# Sequence variants of a 90-residue minibinder against Cas2

The target is the CRISPR-associated endoribonuclease Cas2 from Bacteroidota.

Target sequence: MHYVITYDIEDDRLRTQTAKVLQRFGCARVQKSVFVAAQLEKRYLLQLQTALHQLLAKRLKPGESLLVFPLRHEHAPEIFVLGHNNILTTFDDPPRKTLL

Starting binder sequence: MSFKLFSLLLGEMAEYFIAYLRAYMKDPKILNNFINKLRSIYNEAMRKAYKVRGDEDKLDELAGKYVKMLQRLFMKGLEVIEEEEKAAAQ

Modelled complex:
């Protein structure tokens, strides 16, 4: 299962610590505060969530958050068809429309 | 990031957040308001990202902005669901 991890944390040190935990678990950074965990088994997801909880549970300020949510489809092109307007079909000319 | 990755990320977030709120939020008027706002944020993100689709640094910047907007709105939706659950438990 693929997962996306996003966090909205203002403190620079805490953001760096969060990123280090995610990288230790093999998550790939795709943006400063956005990571992807590719093909992560449920057992390791729970270990990651535990580590994030231990780091963040008493340190998040009001309005701050961290989310972990699944990529529903391992085939990214199917997500492009999930009802976003025609902007993508106008701009992208992928080799196969069902692929990322 | 590439434009394809930007589109995938923002699309996945919007779709998952909408699906989650549909599954758990009971008030249909409030639910529709959240869905419309999530879609509006996504559509604006895609319009702006298209204009700079060849500039990965600008796409990274836009992704940071719109991921945060989607996430903050979703967290407000979770607060509504929590309030609905407390009311039903009374």
């Amino acid at each position: 299962m693929h997962y996306v991890i996003t966090y909205d944390i203002e403190d620079d040190r805490l953001r760096t610590q969060t990123a280090k935990v995610l990288q230790r678990f093999g998550c790939a950074r795709v943006q400063k505060s956005v990571f992807v965990a590719a093909q992560l088994e449920k057992r390791y997801l729970l270990q990651l969530q535990t580590a994030l909880h231990q780091l963040l549970a008493k340190r998040l300020k009001p309005g701050e958050s961290l989310l972990v949510f699944p990529l529903r489809h391992e085939h990214a092109p199917e997500i492009f068809v999930l009802g976003h307007n025609n902007i993508l079909t106008t701009f992208d000319d992928p080799p196969r429309k069902t692929l990322l | 990031m590439s434009f394809k990755l930007f589109s995938l990320l923002l699309g996945e977030m919007a779709e998952y957040f909408i699906a989650y709120l549909r599954a758990y939020m009971k008030d249909p008027k409030i639910l529709n308001n959240f869905i419309n706002k999530l879609r509006s944020i996504y559509n604006e993100a895609m319009r702006k990202a298209y204009k700079v689709r060849g500039d990965e640094d600008k796409l990274d910047e836009l992704a940071g902005k719109y991921v945060k907007m989607l996430q903050r709105l979703f967290m407000k939706g979770l607060e509504v669901i929590e309030e609905e659950e407390k009311a039903a438990a009374q």

Structures and outcomes here are computed, not measured: each change in binding reflects how a structure prediction model rates the interface of that variant.

## 1. Y16V

The first design replaces a tyrosine in the binder's helix 1 with valine. In the starting design, which is the first running best, Y16 rests its ring on the target's F69 and P70. The mutation keeps a nonpolar side chain but removes the aromatic ring and its hydroxyl.

Y16V is a far poorer predicted binder, and the starting design remains the running best. The variant is not placed on the target with any confidence, so no new contacts can be read. A likely reason is that valine is too small to cover what the tyrosine covered in this setting.

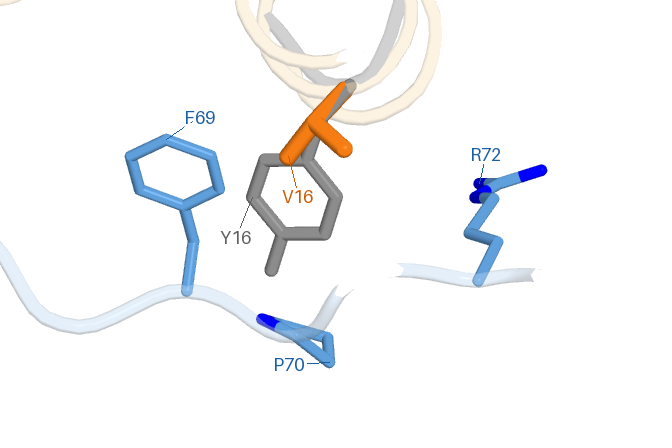
Close-up of Y16V near the target's F69, P70 and R72 (blue), with the old side chain in gray and the new one in orange, the variant laid onto the earlier design's pose. Only one of the repeated predictions is pictured each time, with dashes for its possible hydrogen bonds; only those that persist from model to model count as bonds in the text.

## 2. Y50F/M75Q

This design returns to Y16 and changes two other positions. Y50, in helix 2, has no steady contact with the target, and phenylalanine there only removes a hydroxyl. M75, in helix 3, lies against the target's S65, and glutamine replaces its nonpolar side chain with a polar one of similar length.

Predicted binding is greatly reduced, and neither mutation is kept. The model gives no reliable placement for the pair. The loss may come from the polar group at 75, since that is the position touching the target, but the two mutations are not separated.

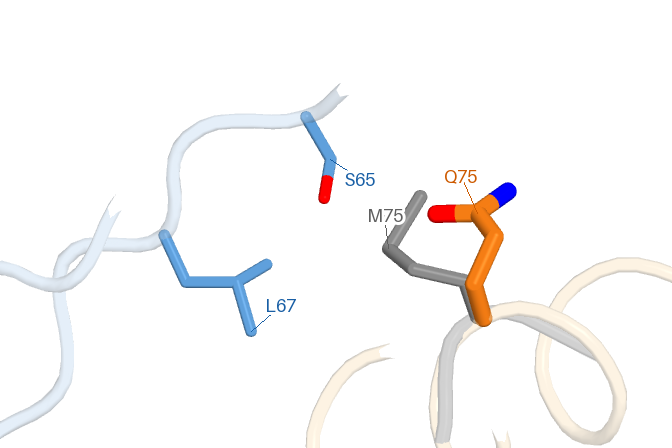
Close-up of M75Q, from the Y50F/M75Q design, near the target's S65 and L67, the variant laid onto the earlier design's pose.

## 3. E12A

E12 sits in helix 1 and lies against L71 in a target loop. Alanine removes the negative charge and most of the side chain, leaving a small nonpolar group.

Predicted binding is essentially unchanged, so the starting design stays the running best. The binder shifts slightly in its computed pose, and A12 makes only slight contact with the target's F69 and L71. The glutamate seems dispensable here, perhaps because a charged group gains little from a leucine.

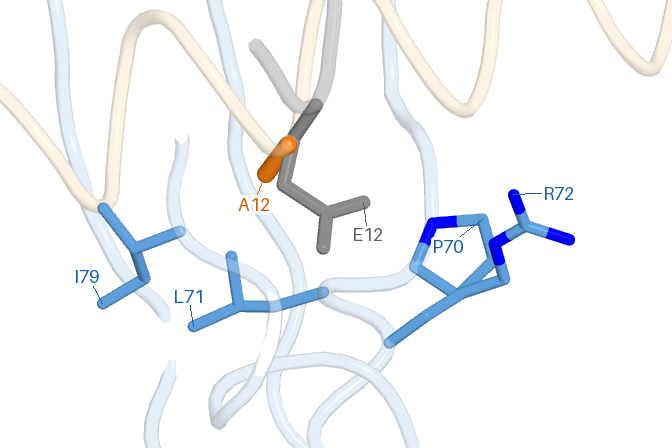
Close-up of E12A near the target's P70, L71, R72 and I79.

## 4. Y16V/P28E

Y16V appears again, now joined by P28E. As before, Y16 touches the target's F69 and P70. P28 is in helix 2 and has no steady target contact; glutamate there swaps a rigid, nonpolar residue for a charged one.

The pair is a better predicted binder than the starting design and becomes the running best, so both mutations are carried forward. The pose shifts, and V16 now reaches F69, P70, H73, A76 and I79. Its neighbors gain as well: F17 meets I79, A19 meets H73 and Y20 meets A76, while M13 gives up T6. Valine may be compact enough to let these neighbors approach. Y16V alone fares badly, though, so the gain depends on the combination. E28 still touches nothing on the target, and the contacts do not explain its part.

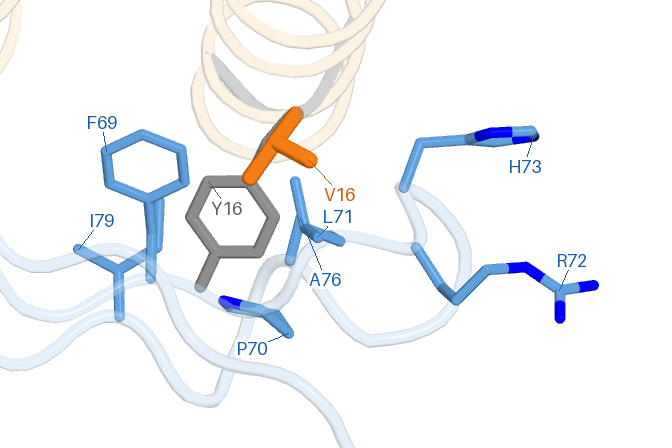
Close-up of Y16V, from the Y16V/P28E design, near the target's F69, P70, L71, R72, H73, A76 and I79, the old binder laid onto the new pose.

## 5. A63S/M75E

Both mutations are in helix 3. A63 grazes the target's Q31, and serine adds a small hydroxyl. M75 in the running best lies against S65 and V81, and glutamate puts a negative charge there.

This design is a far poorer predicted binder than the running best, which is retained. No dependable pose emerges, so the fate of either contact is unknown. A charge facing the nonpolar V81 is a plausible cause, though A63S changes at the same time and cannot be excluded.

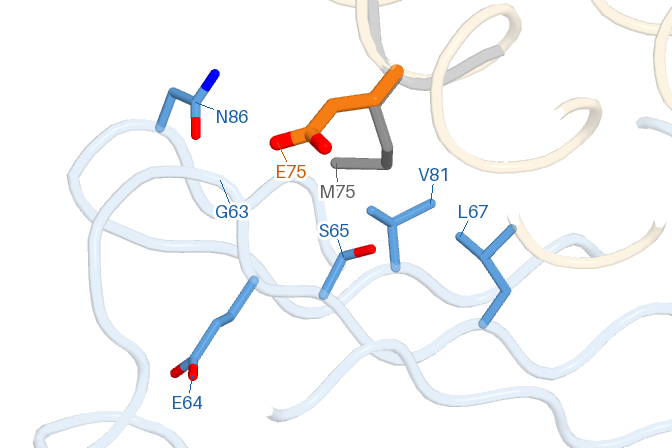
Close-up of M75E, from the A63S/M75E design, near the target's G63, E64, S65, L67, V81 and N86, the variant laid onto the earlier design's pose.

## 6. E12A

The mutation from design 3 is repeated, this time on the background carrying V16 and E28. E12 again lies against the target's L71, and alanine again removes its charge.

E12A is now a better predicted binder than the running best and takes its place; A12 is carried forward. Alanine keeps the contact with L71, and the side chain of Q71 in helix 3 gains a hydrogen bond to the backbone of the target's T6. A small nonpolar residue probably suits L71 better than a charged one, but the neutral result on the starting design shows that the benefit depends on the surrounding sequence.

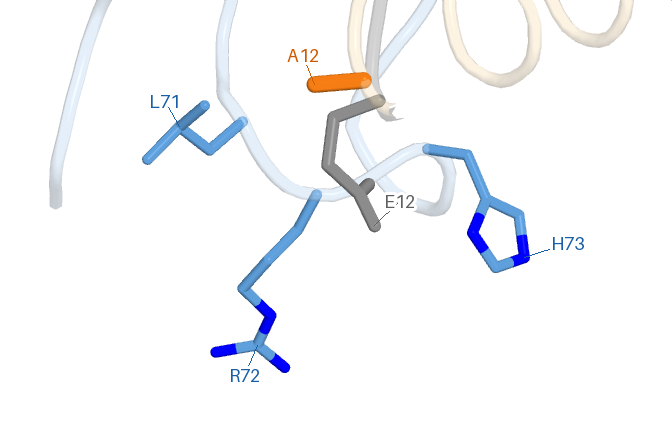
Close-up of E12A on the V16/E28 background, near the target's L71, R72 and H73.

## 7. D60T/L78E

Two helix 3 positions change. D60 makes light contact with the target's V30 and Q31, and threonine removes its charge. L78 sits against V81, where glutamate replaces a nonpolar side chain with a charged one.

Predicted binding falls steeply, and the running best stands. The complex is not confidently modelled, leaving no contacts to compare. Placing a charge against V81 is the likelier problem, but the design does not separate L78E from D60T.

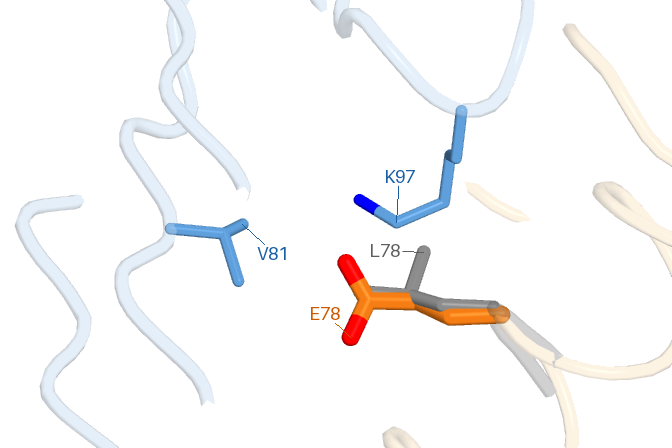
Close-up of L78E, from the D60T/L78E design, near the target's V81 and K97, the variant laid onto the earlier design's pose.

## 8. E15N/M75Q

M75Q returns with a different partner. E15, in helix 1, touches the target's H73 only lightly, and asparagine makes it shorter and neutral. M75 still covers S65 and V81.

The result is a far poorer predicted binder, and both mutations are dropped. Once more the model does not settle on a trustworthy pose. Glutamine is polar where methionine meets V81, which may weaken that nonpolar contact; the contribution of E15N remains open.

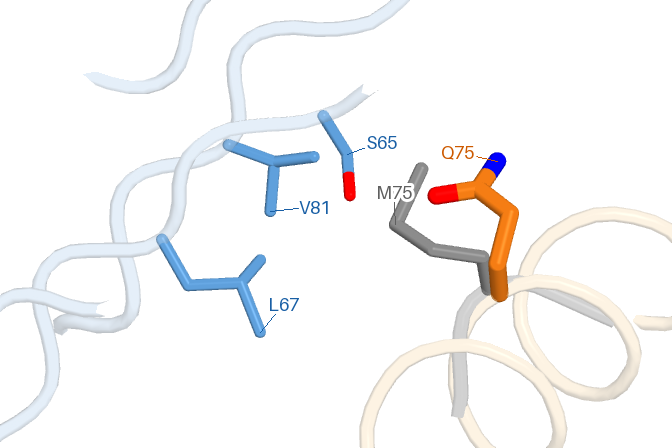
Close-up of M75Q, from the E15N/M75Q design, near the target's S65, L67 and V81, the variant laid onto the earlier design's pose.

## 9. V16F

V16 in the running best touches the target's F69, H73, A76 and I79. Phenylalanine restores an aromatic ring at this position, without the hydroxyl of the original tyrosine.

V16F is a poorer predicted binder, so valine stays. The ring actually touches more of the target, reaching F69, P70, H73, P77, E78 and I79, and M13 gains T6. The cost appears among the neighbors: F17 loses I79, Y20 loses A76, and Q71 loses its hydrogen bond to the T6 backbone. The larger side chain probably crowds residues that fit well beside valine.

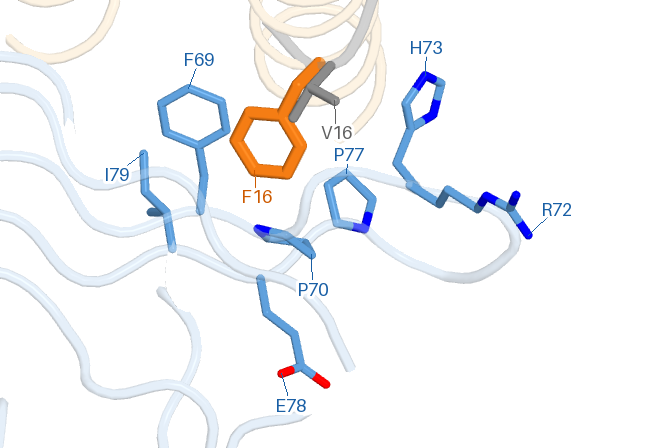
Close-up of V16F near the target's F69, P70, R72, H73, P77, E78 and I79.

## 10. F17H/E82A

F17, in helix 1, contacts the target's L67, F69 and I79. Histidine keeps an aromatic ring but makes it smaller and more polar. E82, in helix 3, has no steady target contact, and alanine removes its charge.

The double mutant is a far poorer predicted binder and is not kept. Its pose is too uncertain to show what replaces the phenylalanine contacts. Histidine's polarity is a poor match for three nonpolar target residues, which may account for the loss, although E82A is present too.

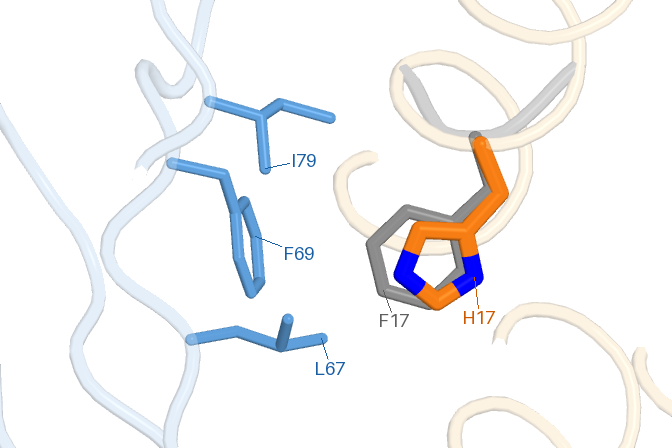
Close-up of F17H, from the F17H/E82A design, near the target's L67, F69 and I79, the variant laid onto the earlier design's pose.

## 11. E85L

E85 lies toward the end of helix 3 and touches L100, the target's last residue. Leucine exchanges its negative charge for a nonpolar side chain.

Predicted binding is about the same, and the running best keeps its glutamate. L85 has no steady contact with the target, so even the touch on L100 disappears. That contact evidently contributes little to the prediction.

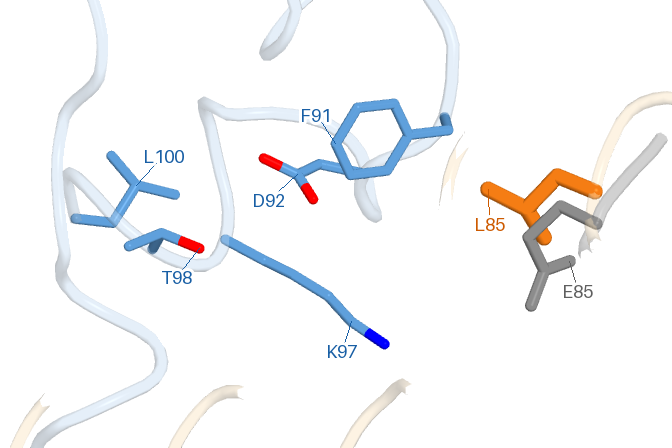
Close-up of E85L near the target's F91, D92, K97, T98 and L100.

## 12. A19T/Y24L

Both positions are in helix 1. A19 only skims the target's H73 and A76, and threonine is slightly larger and carries a hydroxyl. Y24 lies against P77, where leucine substitutes a nonpolar chain for the aromatic ring.

The pair leaves predicted binding nearly level with the running best, which is unchanged. T19 makes fuller contact with H73 and A76, while L24 loses P77 and F17 loses I79. These gains and losses may offset one another, but the individual effects cannot be told apart.

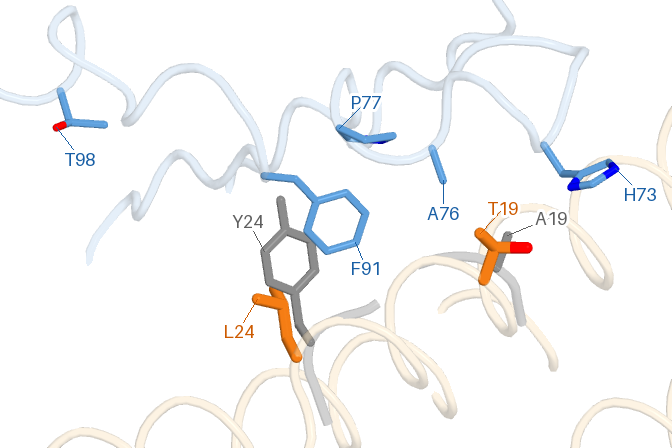
Close-up of A19T/Y24L near the target's H73, A76, P77, F91 and T98.

## 13. F17M/R72K

F17 again contacts the target's L67, F69 and I79; methionine is nonpolar but lacks the ring. R72, in helix 3, forms salt bridges with the target's D8 and E10, and lysine preserves the positive charge.

This is a far poorer predicted binder, so F17 and R72 both remain. M17 keeps only a slight touch on L67. K72 holds D8 but loses E10, and Q71 no longer bonds to the T6 backbone. New contacts from L9 to V4 and M13 to T6 do not compensate. Losing the broad aromatic ring probably hurts, but the weaker charge pairing at 72 may contribute.

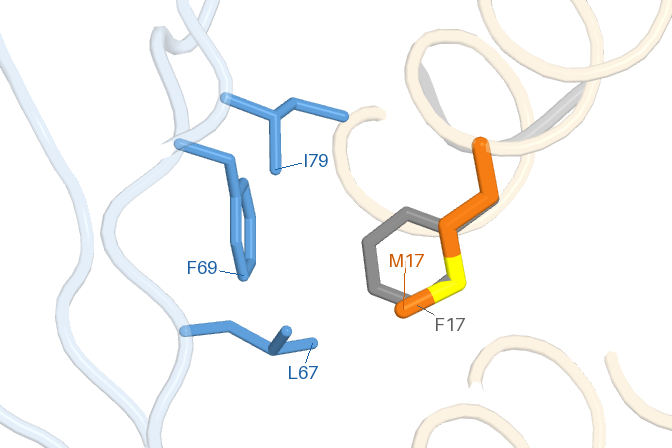
Close-up of F17M, from the F17M/R72K design, near the target's L67, F69 and I79.

## 14. F17A

Here position 17 changes alone. Alanine removes nearly the whole side chain that meets the target's L67, F69 and I79.

Predicted binding is again much reduced, and phenylalanine is retained. A17 reaches only F69, and the Q71 hydrogen bond to the T6 backbone is lost. L9 gains V4, Y24 gains P95 and Q71 gains Y7, without rescuing the design. With no second mutation to share the blame, the loss points to the size of the phenylalanine side chain.

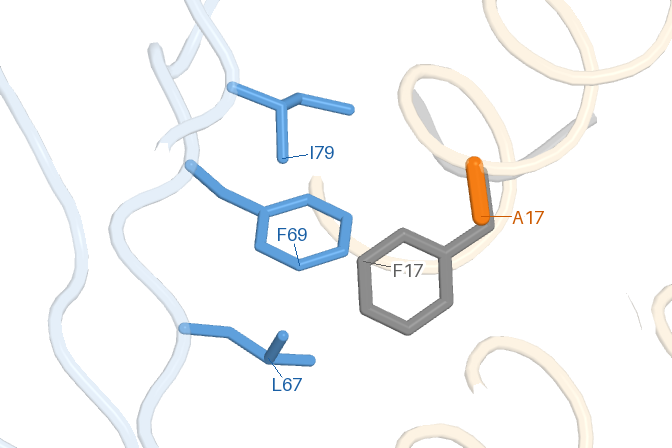
Close-up of F17A near the target's L67, F69 and I79.

## 15. V16E/E85R

V16 touches the target's F69, H73, A76 and I79, and glutamate gives this position a negative charge. E85 touches L100, and arginine reverses its charge.

The design is a far poorer predicted binder, and the running best is unaltered. E16 contacts F69 and P70 and forms a hydrogen bond with H75, but loses H73, A76 and I79. Y20 also loses A76. At the other site, R85 forms a salt bridge with D93, and Y24 meets R96. The new polar contacts do not offset the damage, perhaps because a charge sits poorly among nonpolar residues at 16.

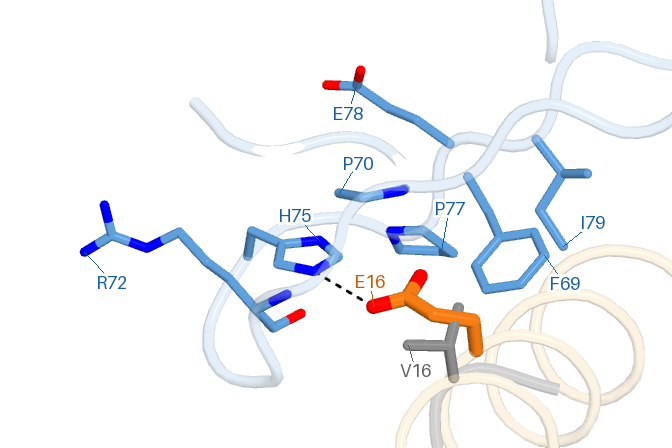
Close-up of V16E, from the V16E/E85R design, near the target's F69, P70, R72, H75, P77, E78 and I79.

## 16. Y20Q/K68E

Y20, in helix 1, lies over the target's A76, P77 and I79; glutamine is polar and has no ring. K68, in helix 3, sits beside D8, and glutamate reverses its positive charge.

Predicted binding drops sharply, and neither mutation is adopted. No confident arrangement is available for the variant. Both mutations look unfavorable: one removes an aromatic ring from a nonpolar patch, and the other brings a negative charge toward an aspartate. Their shares of the loss are unknown.

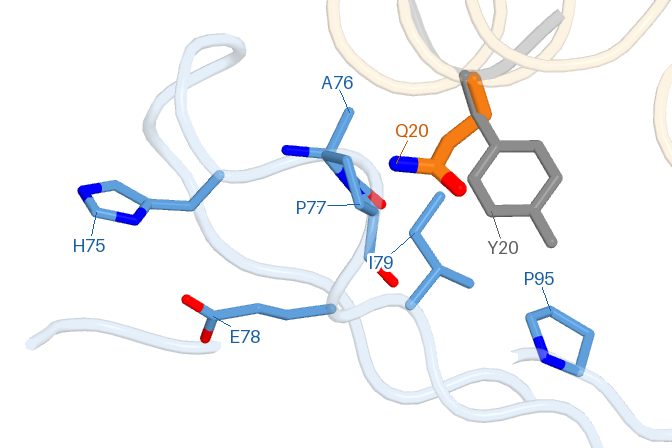
Close-up of Y20Q, from the Y20Q/K68E design, near the target's H75, A76, P77, E78, I79 and P95, the variant laid onto the earlier design's pose.

## 17. V16F/G64P

V16F is tried again, with G64P in helix 3. V16 makes its usual contacts with the target's F69, H73, A76 and I79, while G64 brushes Q31.

The pair is a far poorer predicted binder, a larger drop than V16F gives alone, and the running best is kept. F16 covers F69, P70, H73, A76 and I79, and M13 gains T6. P64 and A63 now contact Q31, and the backbone of D60 hydrogen-bonds to it. However, L5 loses V30, F17 loses I79 and V67 loses T6. Proline fits poorly within a helix, which may explain the additional loss.

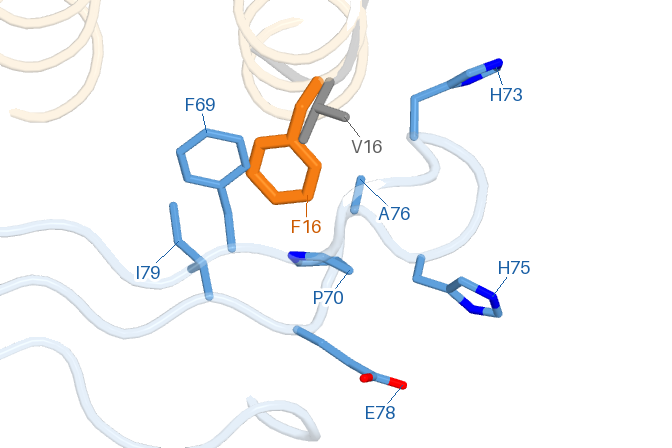
Close-up of V16F, from the V16F/G64P design, near the target's F69, P70, H73, H75, A76, E78 and I79.

## The overall best design

The overall best is E12A/Y16V/P28E, the design reached with the second E12A trial. It is a far better predicted binder than the starting design, and its interface is modelled with confidence.

Final binder sequence: MSFKLFSLLLGAMAEVFIAYLRAYMKDEKILNNFINKLRSIYNEAMRKAYKVRGDEDKLDELAGKYVKMLQRLFMKGLEVIEEEEKAAAQ

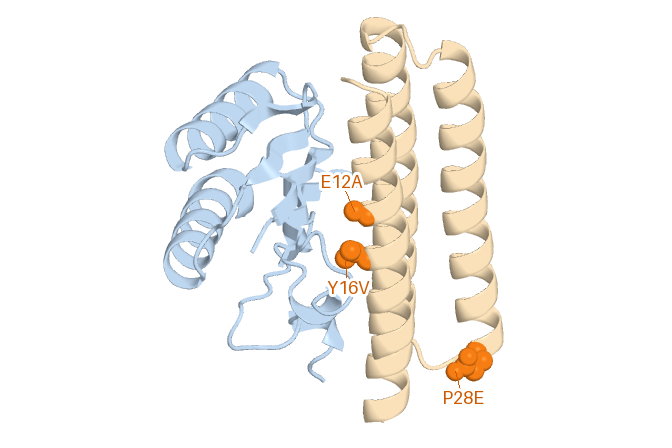
The whole final complex, with the target in pale blue, the binder in pale orange and the side chains that differ from the start as orange spheres.

## What this target wants from a binder

The predictions favor a nonpolar face on helix 1 against the target's L67, F69, A76, P77 and I79. F17 is its clearest requirement: alanine alone is costly, and designs with methionine or histidine also fail, though each has a partner mutation. Position 16 favors compact valine once E28 is present; phenylalanine is poorer, and glutamate fails alongside E85R. Y20 is best kept aromatic, with the caution that its only test includes K68E. At position 12, small, uncharged alanine ranges from neutral to helpful.

Helix 3 combines polar and nonpolar roles. K68 and R72 place positive charge near the target's acidic D8 and E10, and Q71 hydrogen-bonds to T6 and S65. M75 and L78 offer nonpolar side chains near V81; polar or charged replacements accompany large losses, always with a second mutation. Proline at 64 is also best avoided.

Positions 19, 24 and 85 appear more tolerant of the uncharged replacements tried. Position 28 matters without touching the target, and its effect apart from Y16V is untested. More contact is not always better: V16F touches more target residues yet is predicted to bind less well, so a new side chain should be judged by what its neighbors keep.